# Mutating a nanobody against a bacterial FeS cluster biogenesis domain-containing protein

Target protein: MHIQFTDEAGKLLDGLMADSGRSVLRLEYDTDDCGCGVHGVPLMRLDDKTDPADMHVESDRYTVVMNGEQSLFFRKNMTVEVFKGAFRLKSDEGILNPVISVKQVKEKAEVL

Starting nanobody, numbered sequentially like the target: EVQLVESGGGLVQAGGSLRLSCVASGITYKFYLAAWYRQPPGNERDWVATIVGSYVLYADSVKGRFTVSRDNAKNTLYLQMNSLEPEDTATYYCWDIDNAIWGQGTLVTVSS

Modelled complex:
């Protein structure tokens, strides 16, 4: 499984990592941000650490991790780009998520 | 509460230049992660540019003509617009992504 980043996506992510002090990129399949839980979406967010159970995704730019049980919702070859001021996650089989907001990527994953 | 106030809009002939300002008020403020959007008459709000730290990303339609900068001492974000075209006619908004705050907008009209 491999993920690549356009130059623009990399510049934006570098800035977000510098601001937050977090340098790990976590791929997630989120089922419950609308409160309905009907459909999940592939997401990404910043994290400050990896876990021993993490699956590592190949990348030449960042440390990218995910829950290996969620790998079915992703593809072998993925690209992160900037589209209309937000991130877009696509693959060689199609768009996985057309809009991942910059704010959402920067927010912490942990529930407080 | 922080407020964002855009200014510097007006009527300009095609090929002209204009500089927009977005001033943050209320508390000490830094434009680390911010954007410019525009809304052409009768159309949806459209992305113009995003600043993150020292990087700026531009929509293709404005690349090479528009420049974003900031002055942290003045809590001000700038949009320098050169080689203006009638298609640049819109209400321009600044957007603070971290705090989810929009400005009220400033109208730019580019006549042929």
């Amino acid at each position: 499984m491999h993920i690549q980043f356009t130059d623009e996506a990399g510049k934006l992510l570098d800035g977000l990592m510098a601001d937050s002090g977090r340098s790990v990129l976590r791929l997630e399949y989120d089922t419950d941000d609308c409160g309905c839980g009907v459909h999940g979406v592939p997401l990404m967010r910043l994290d400050d650490k990896t876990d021993p159970a993490d699956m590592h995704v190949e990348s030449d730019r960042y440390t990218v991790v995910m829950n290996g049980e969620q790998s079915l919702f992703f593809r072998k070859n993925m690209t992160v780009e900037v589209f209309k001021g937000a991130f877009r996650l696509k693959s060689d089989e199609g768009i996985l998520n057309p809009v991942i907001s910059v704010k959402q990527v920067k927010e912490k994953a942990e529930v407080l | 509460e922080v407020q964002l106030v855009e200014s510097g809009g007006g009527l300009v002939q095609a090929g002209g230049s204009l500089r927009l300002s977005c001033v943050a008020s209320g508390i000490t403020y830094k434009f680390y992660l911010a954007a410019w959007y525009r809304q052409p008459p009768g159309n949806e709000r459209d992305w113009v540019a995003t600043i993150v730290g020292s990087y700026v990303l531009y929509a293709d339609s404005v690349k090479g003509r528009f420049t974003v900068s900031r002055d942290n001492a003045k809590n001000t974000l700038y949009l320098q617009m050169n080689s203006l075209e009638p298609e640049d006619t819109a209400t321009y908004y600044c957007w603070d992504i971290d705090n989810a705050i929009w400005g009220q907008g400033t109208l730019v009209t580019v006549s042929s």

All structures here are computer models of the target with its binder, so every binding outcome is a prediction rather than a measurement.

## CDR2 and its neighboring loops

The first variant, Leu57→Val in the binder's CDR2, is predicted to strengthen binding. Leucine lies against target Glu8, Leu12 and Val82. Valine gives up Val82 but adds Lys11, on the same helix as Glu8 and Leu12. Elsewhere, binder Trp47 takes over the Val82 contact, Thr50 meets target Leu12, and Tyr32 trades packing against target Gly15 for a hydrogen bond to the Asp19 backbone. The shorter side chain may let the binder settle closer. This variant becomes the working design.

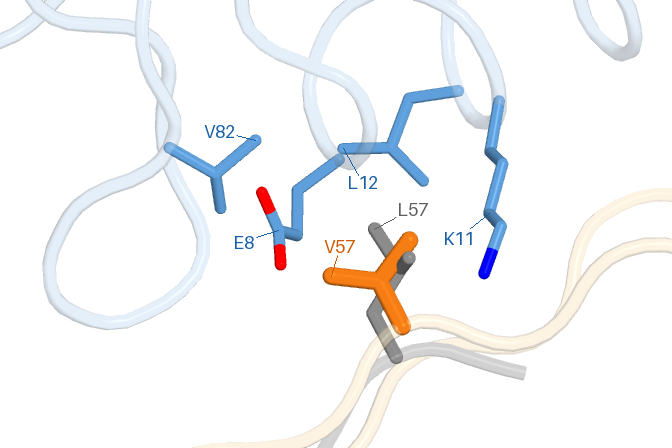
Leu57→Val beside target Glu8, Lys11, Leu12 and Val82, with the old side chain gray, the new one orange and target residues blue. These views use one predicted model apiece and draw its polar contacts as dashes; the text goes by what most predictions agree on, which may be fewer bonds.

Leu33→Met + Tyr55→Asp + Val56→Tyr + Asp98→Glu is predicted to weaken binding sharply. The variant cannot be placed reliably on the target, so its contacts are unknown. In the working design, CDR1's Leu33 touches target Leu16 and Val102, Tyr55 covers target Lys11, Asp14 and Gly15, and CDR3's Asp98 pairs with target Lys106. An aspartate at 55 would lose the ring and could repel Asp14, but any of the mutations may contribute.

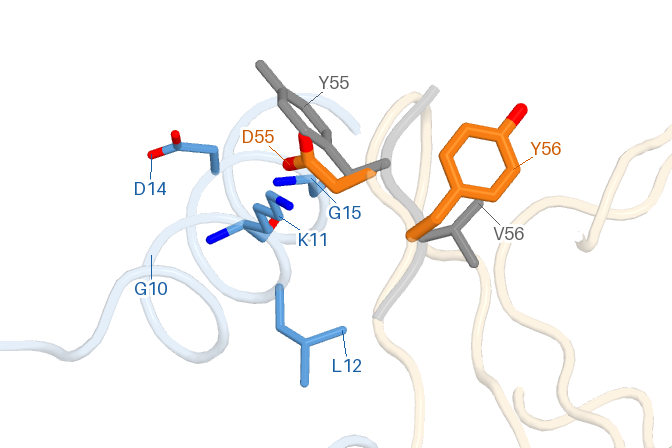
Tyr55→Asp and Val56→Tyr overlaid on the working design's pose, near target Lys11, Asp14 and Gly15.

Tyr32→Phe + Val52→Leu + Tyr55→Asp + Ile97→Lys also gives much weaker predicted binding, with no dependable bound structure. Besides repeating the aspartate, it reshapes the side chain that rests on target Leu12, Gly15 and Leu16, and puts a positive charge where binder Ile97 meets target Lys103. These possible costs cannot be separated.

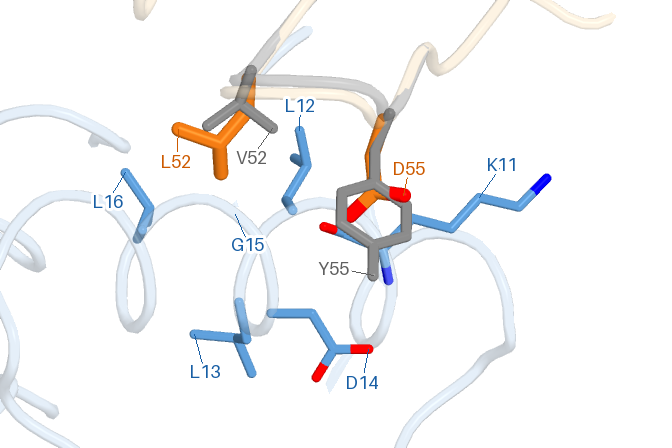
Val52→Leu and Tyr55→Asp overlaid on the working design's pose, along target Lys11 to Leu16.

On its own, Tyr32→Phe in CDR1 is predicted to weaken binding. The ring still leans on target Asp19, but the hydrogen bonds to the backbone of Gly15 and Asp19 disappear. Since phenylalanine lacks only the hydroxyl, that group is probably what makes tyrosine useful here. The working design keeps Tyr32.

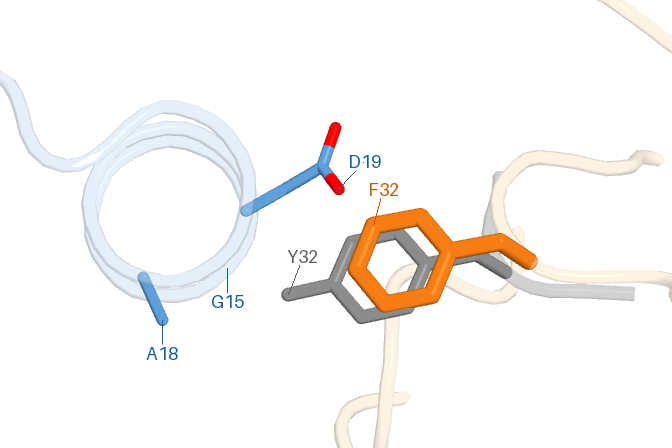
Tyr32→Phe next to target Gly15, Ala18 and Asp19.

## CDR3 and the target's lysines

Ala100→Glu leaves predicted binding essentially unchanged. Alanine only grazes target Lys103, whereas glutamate lies along it and forms a salt bridge. An exposed ion pair often gains little, because both charges are already well solvated by water, and that may apply here. The mutation is not adopted.

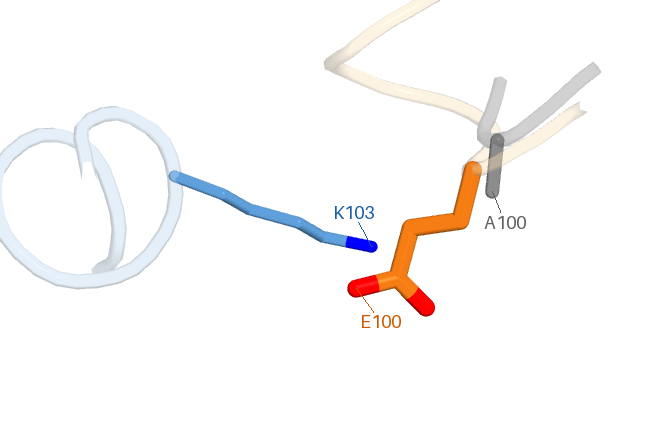
Ala100→Glu beside target Lys103.

A large loss of binding is predicted for Tyr55→Trp + Ile97→Leu. Tryptophan keeps target Lys11 and Asp14 but loses Gly15, while leucine shifts from target Lys103 to Val102. Both swaps preserve the side chain's general character, which suggests that shape matters in at least one of these places.

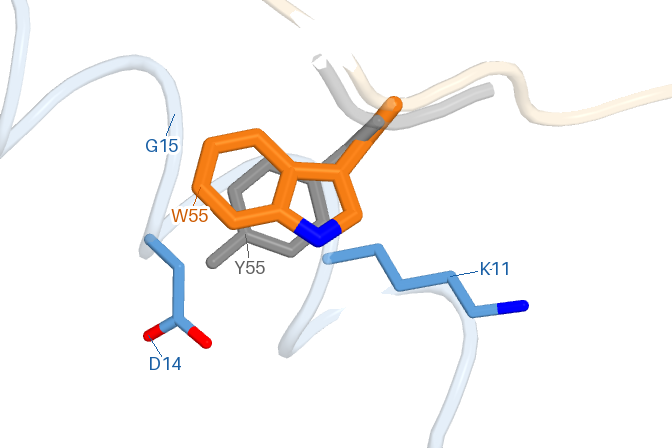
Tyr55→Trp against target Lys11, Asp14 and Gly15.

With Tyr32→Ser + Val52→Ser + Asp98→Trp + Ala100→Gln, predicted binding weakens greatly. No trustworthy complex emerges. The serines are probably too small to replace the contacts of Tyr32 and Val52 with the target helix, and tryptophan cannot reproduce Asp98's salt bridge to target Lys106.

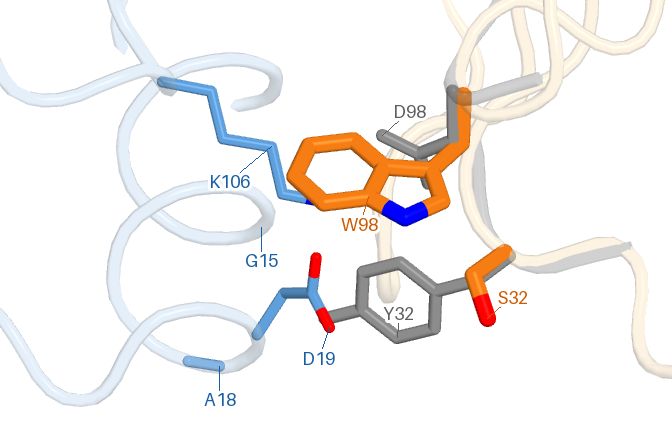
Asp98→Trp and Tyr32→Ser overlaid on the working design's pose, near target Gly15, Asp19 and Lys106.

## CDR1 and the surface around target Asp19

Tyr32→Asn + Thr50→Asn + Val56→Met + Ile97→His is predicted to bind far more weakly. Asn32 loses tyrosine's hydrogen bonds and only brushes target Asp19. Asn50 gains a hydrogen bond to the backbone of target Gly85 but leaves Leu12, as does binder Val52. Met56 makes no lasting contact, and His97 moves from target Lys103 to Val102. The new polar contact seems a poor trade for the hydrogen bonds and nonpolar packing lost.

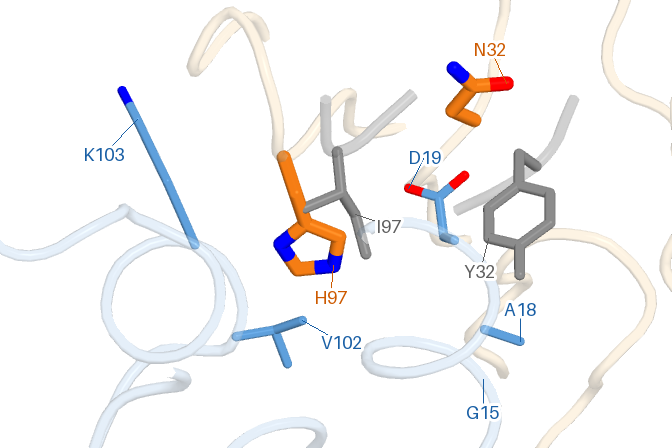
Tyr32→Asn and Ile97→His with target Gly15, Asp19, Val102 and Lys103.

Tyr32→Phe + Asp98→Ala is expected to weaken binding severely, more than Tyr32→Phe alone. Phe32 now scarcely reaches target Asp19. Alanine removes Asp98's potential repulsion with Asp19, but also its salt bridge to target Lys106, which binder Leu33 now touches. The comparison suggests that the salt bridge is worth more than the repulsion costs.

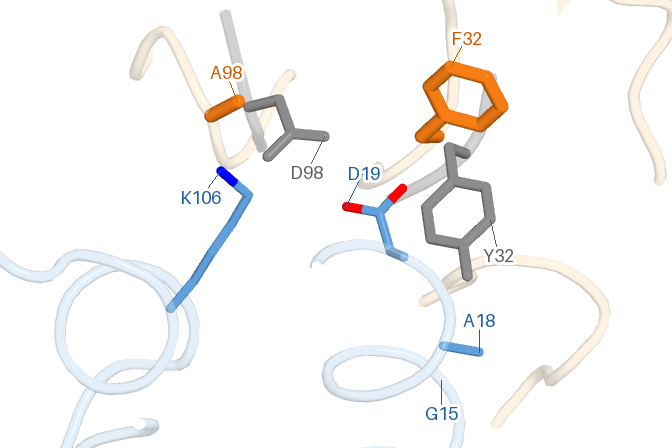
Tyr32→Phe and Asp98→Ala near target Gly15, Asp19 and Lys106.

Predicted binding drops steeply with Leu33→Ala + Val56→Leu, and the binder's position becomes uncertain. Val56 makes only a glancing contact with target Lys11, while Leu33 reaches Leu16 and Val102. Alanine may give up that packing without offering anything in return, although the mutation at 56 could also be responsible.

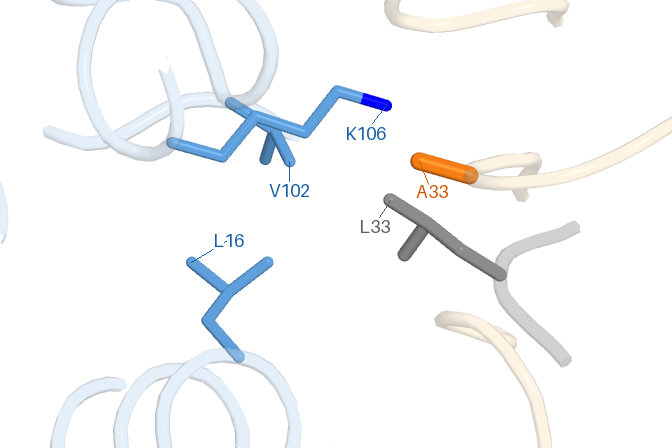
Leu33→Ala with target Leu16, Val102 and Lys106.

Tyr32→Lys + Asp98→Gly is likewise predicted to weaken binding greatly. Lysine might seem a good partner for target Asp19, but the modeling yields no reliable complex in which to check. The variant removes both tyrosine's hydrogen bonding and the charge that pairs with target Lys106, which plausibly explains the loss.

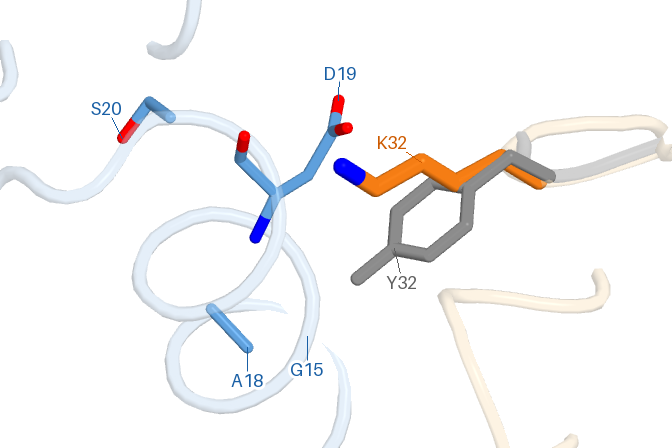
Tyr32→Lys overlaid on the working design's pose, near target Gly15, Ala18, Asp19 and Ser20.

Tyr32→Glu + Val52→Ile + Val56→Ile + Ile97→Val yields weaker predicted binding. Glu32 replaces the hydrogen bonds with a negative charge near target Asp19, a likely penalty. Ile52 slides from target Leu12 toward Asp19, while positions 56 and 97 keep their partners. Binder Leu33 also loses target Leu16, and Val57 loses Lys11. The working design still carries only Leu57→Val.

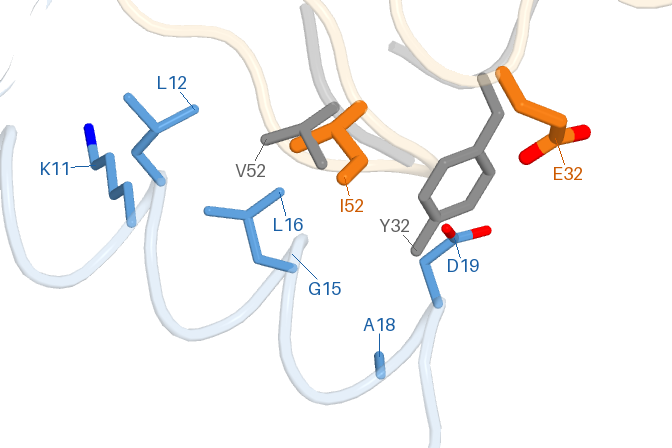
Val52→Ile and Tyr32→Glu near target Leu12, Gly15, Leu16 and Asp19.

Leu33→Asp + Gly53→Ser is predicted to strengthen binding. Asp33 gives up target Leu16 and Val102 for a salt bridge with Lys106, despite lying near Asp19. Ser53 rests against target Gly15, where the binder's glycine made no consistent contact. Binder Ile97 picks up Val102 and Asp98 is no longer close to Asp19, though Tyr32 also loses its contacts with Asp19. The added charge pairing and closer fit may outweigh the losses, but neither mutation can be credited alone. Both enter the working design.

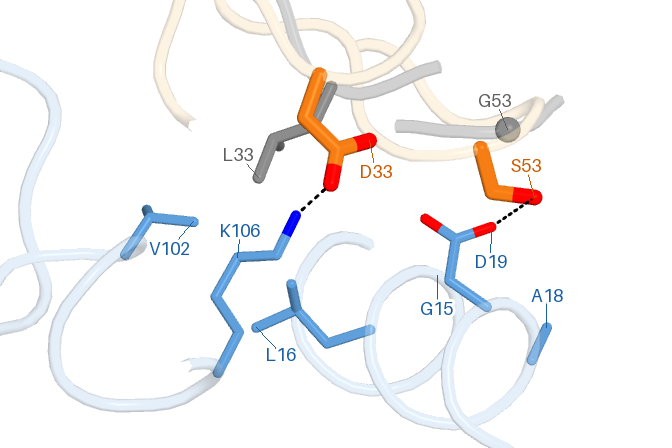
Leu33→Asp and Gly53→Ser among target Gly15, Leu16, Asp19, Val102 and Lys106.

## CDR2 along the target helix

Val52→Ile makes no appreciable difference to predicted binding. Both side chains sit against target Leu12, Gly15 and Leu16, so this patch appears to accept an extra carbon without rewarding it. Valine stays.

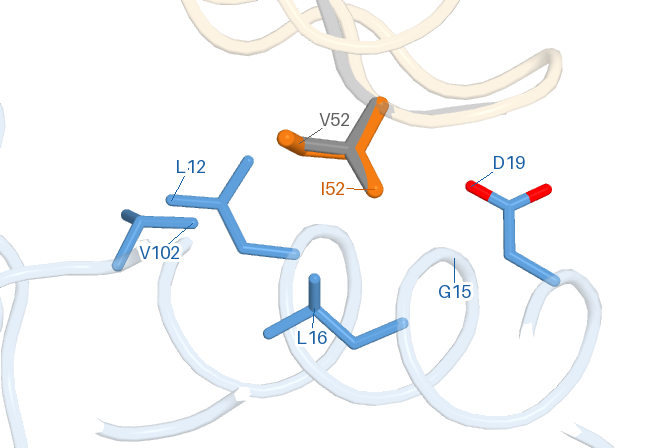
Val52→Ile against target Leu12, Gly15 and Leu16.

Val52→Lys is predicted to weaken binding drastically. No credible bound arrangement is found, and here a single mutation is responsible. A long, charged side chain probably cannot fit the nonpolar patch around target Leu12 and Leu16 without losing its surrounding water.

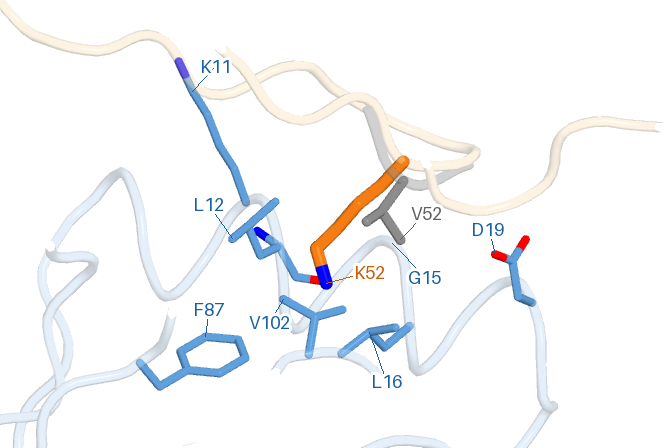
Val52→Lys overlaid on the working design's pose, near target Leu12, Gly15, Leu16 and Phe87.

For Ser53→Tyr + Tyr55→Phe, predicted binding holds about steady. Tyr53 extends from target Gly15 to Ala18 and Asp19, and Phe55 keeps the contacts with Lys11, Asp14 and Gly15. Unless the effects cancel, position 53 has room to spare and position 55 needs its ring more than its hydroxyl. Neither mutation is kept.

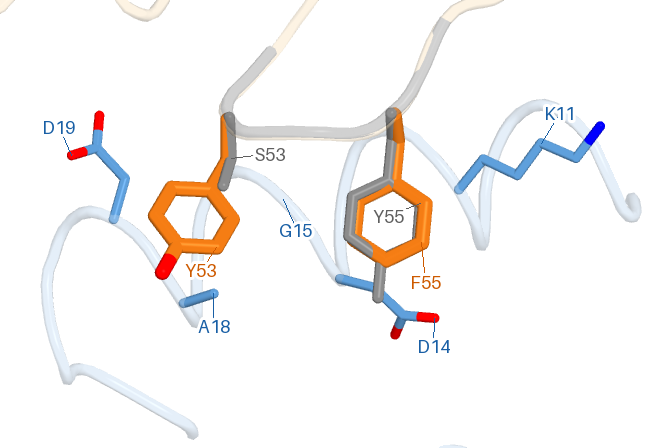
Tyr55→Phe and Ser53→Tyr along target Lys11, Asp14, Gly15, Ala18 and Asp19.

## The edges of the interface

Phe31→Leu in CDR1 has no clear effect on predicted binding. Neither side chain makes a persistent contact with the target, which fits that result. The working design retains Phe31.

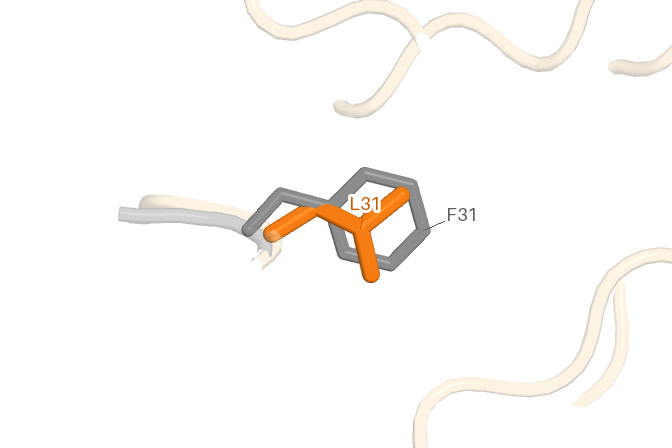
Phe31→Leu, with no target residue close enough to be drawn.

Thr28→Val + Val52→Ile + Asn99→Arg + Ala100→Glu is predicted to strengthen binding. Ile52 keeps target Leu12, Gly15 and Leu16, and Glu100 again forms a salt bridge with Lys103. Binder positions 28 and 99 make no sustained target contact before or after. Ile52 and Glu100 were each neutral alone, the latter in an earlier design, so the contacts do not fully explain the gain. All four mutations are carried forward.

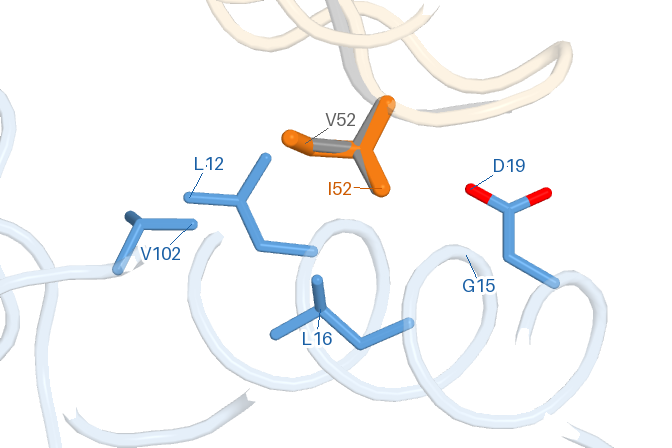
Val52→Ile with target Leu12, Gly15, Leu16, Asp19 and Val102.

## What the target asks of a binder

The best design overall carries Thr28→Val + Leu33→Asp + Val52→Ile + Gly53→Ser + Leu57→Val + Asn99→Arg + Ala100→Glu. Its interface is modeled with confidence, and it is predicted to bind far more strongly than the starting nanobody.

Final sequence: EVQLVESGGGLVQAGGSLRLSCVASGIVYKFYDAAWYRQPPGNERDWVATIISSYVVYADSVKGRFTVSRDNAKNTLYLQMNSLEPEDTATYYCWDIDREIWGQGTLVTVSS

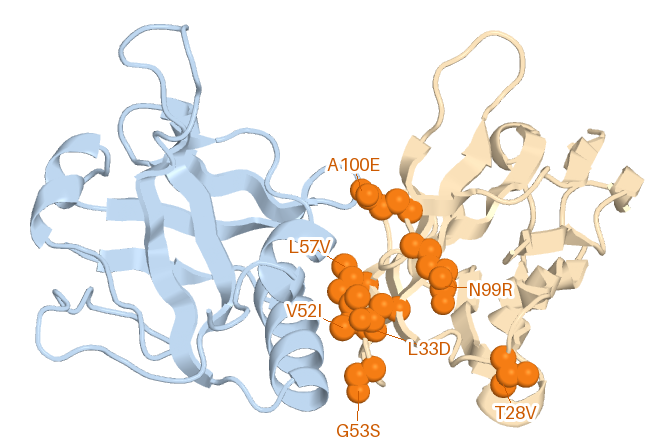
The final complex, with the target pale blue, the binder pale orange and side chains that differ from the start shown as orange spheres.

Along the target helix from Glu8 to Asp19, the predictions favor close, largely nonpolar packing from CDR2: valine or isoleucine at 52, valine over leucine at 57, and a tyrosine or phenylalanine ring at 55. Binder Thr50 adds contact with target Leu12, and Ser53 hydrogen-bonds to Asp19. From the framework, Trp47 covers target Val82, Lys84 and Gly85, and Lys63 pairs with Glu8, though neither was varied.

At the target's other helical patch, the predictions favor acidic side chains around a hydrophobic one. Binder Asp33 and Asp98 pair with target Lys106, Glu100 pairs with Lys103, and Ile97 lies against Val102 and Lys103. Some nearby like charge appears tolerable, since binder Asp33 remains close to target Asp19 and Asp60 to Glu8.

The predictions argue against lysine at binder position 52 and, less directly, against removing the charge at 98 or placing aspartate or tryptophan at 55. They also favor keeping Tyr32: every variant that replaced it fared worse, although it is not among the final model's main contacts.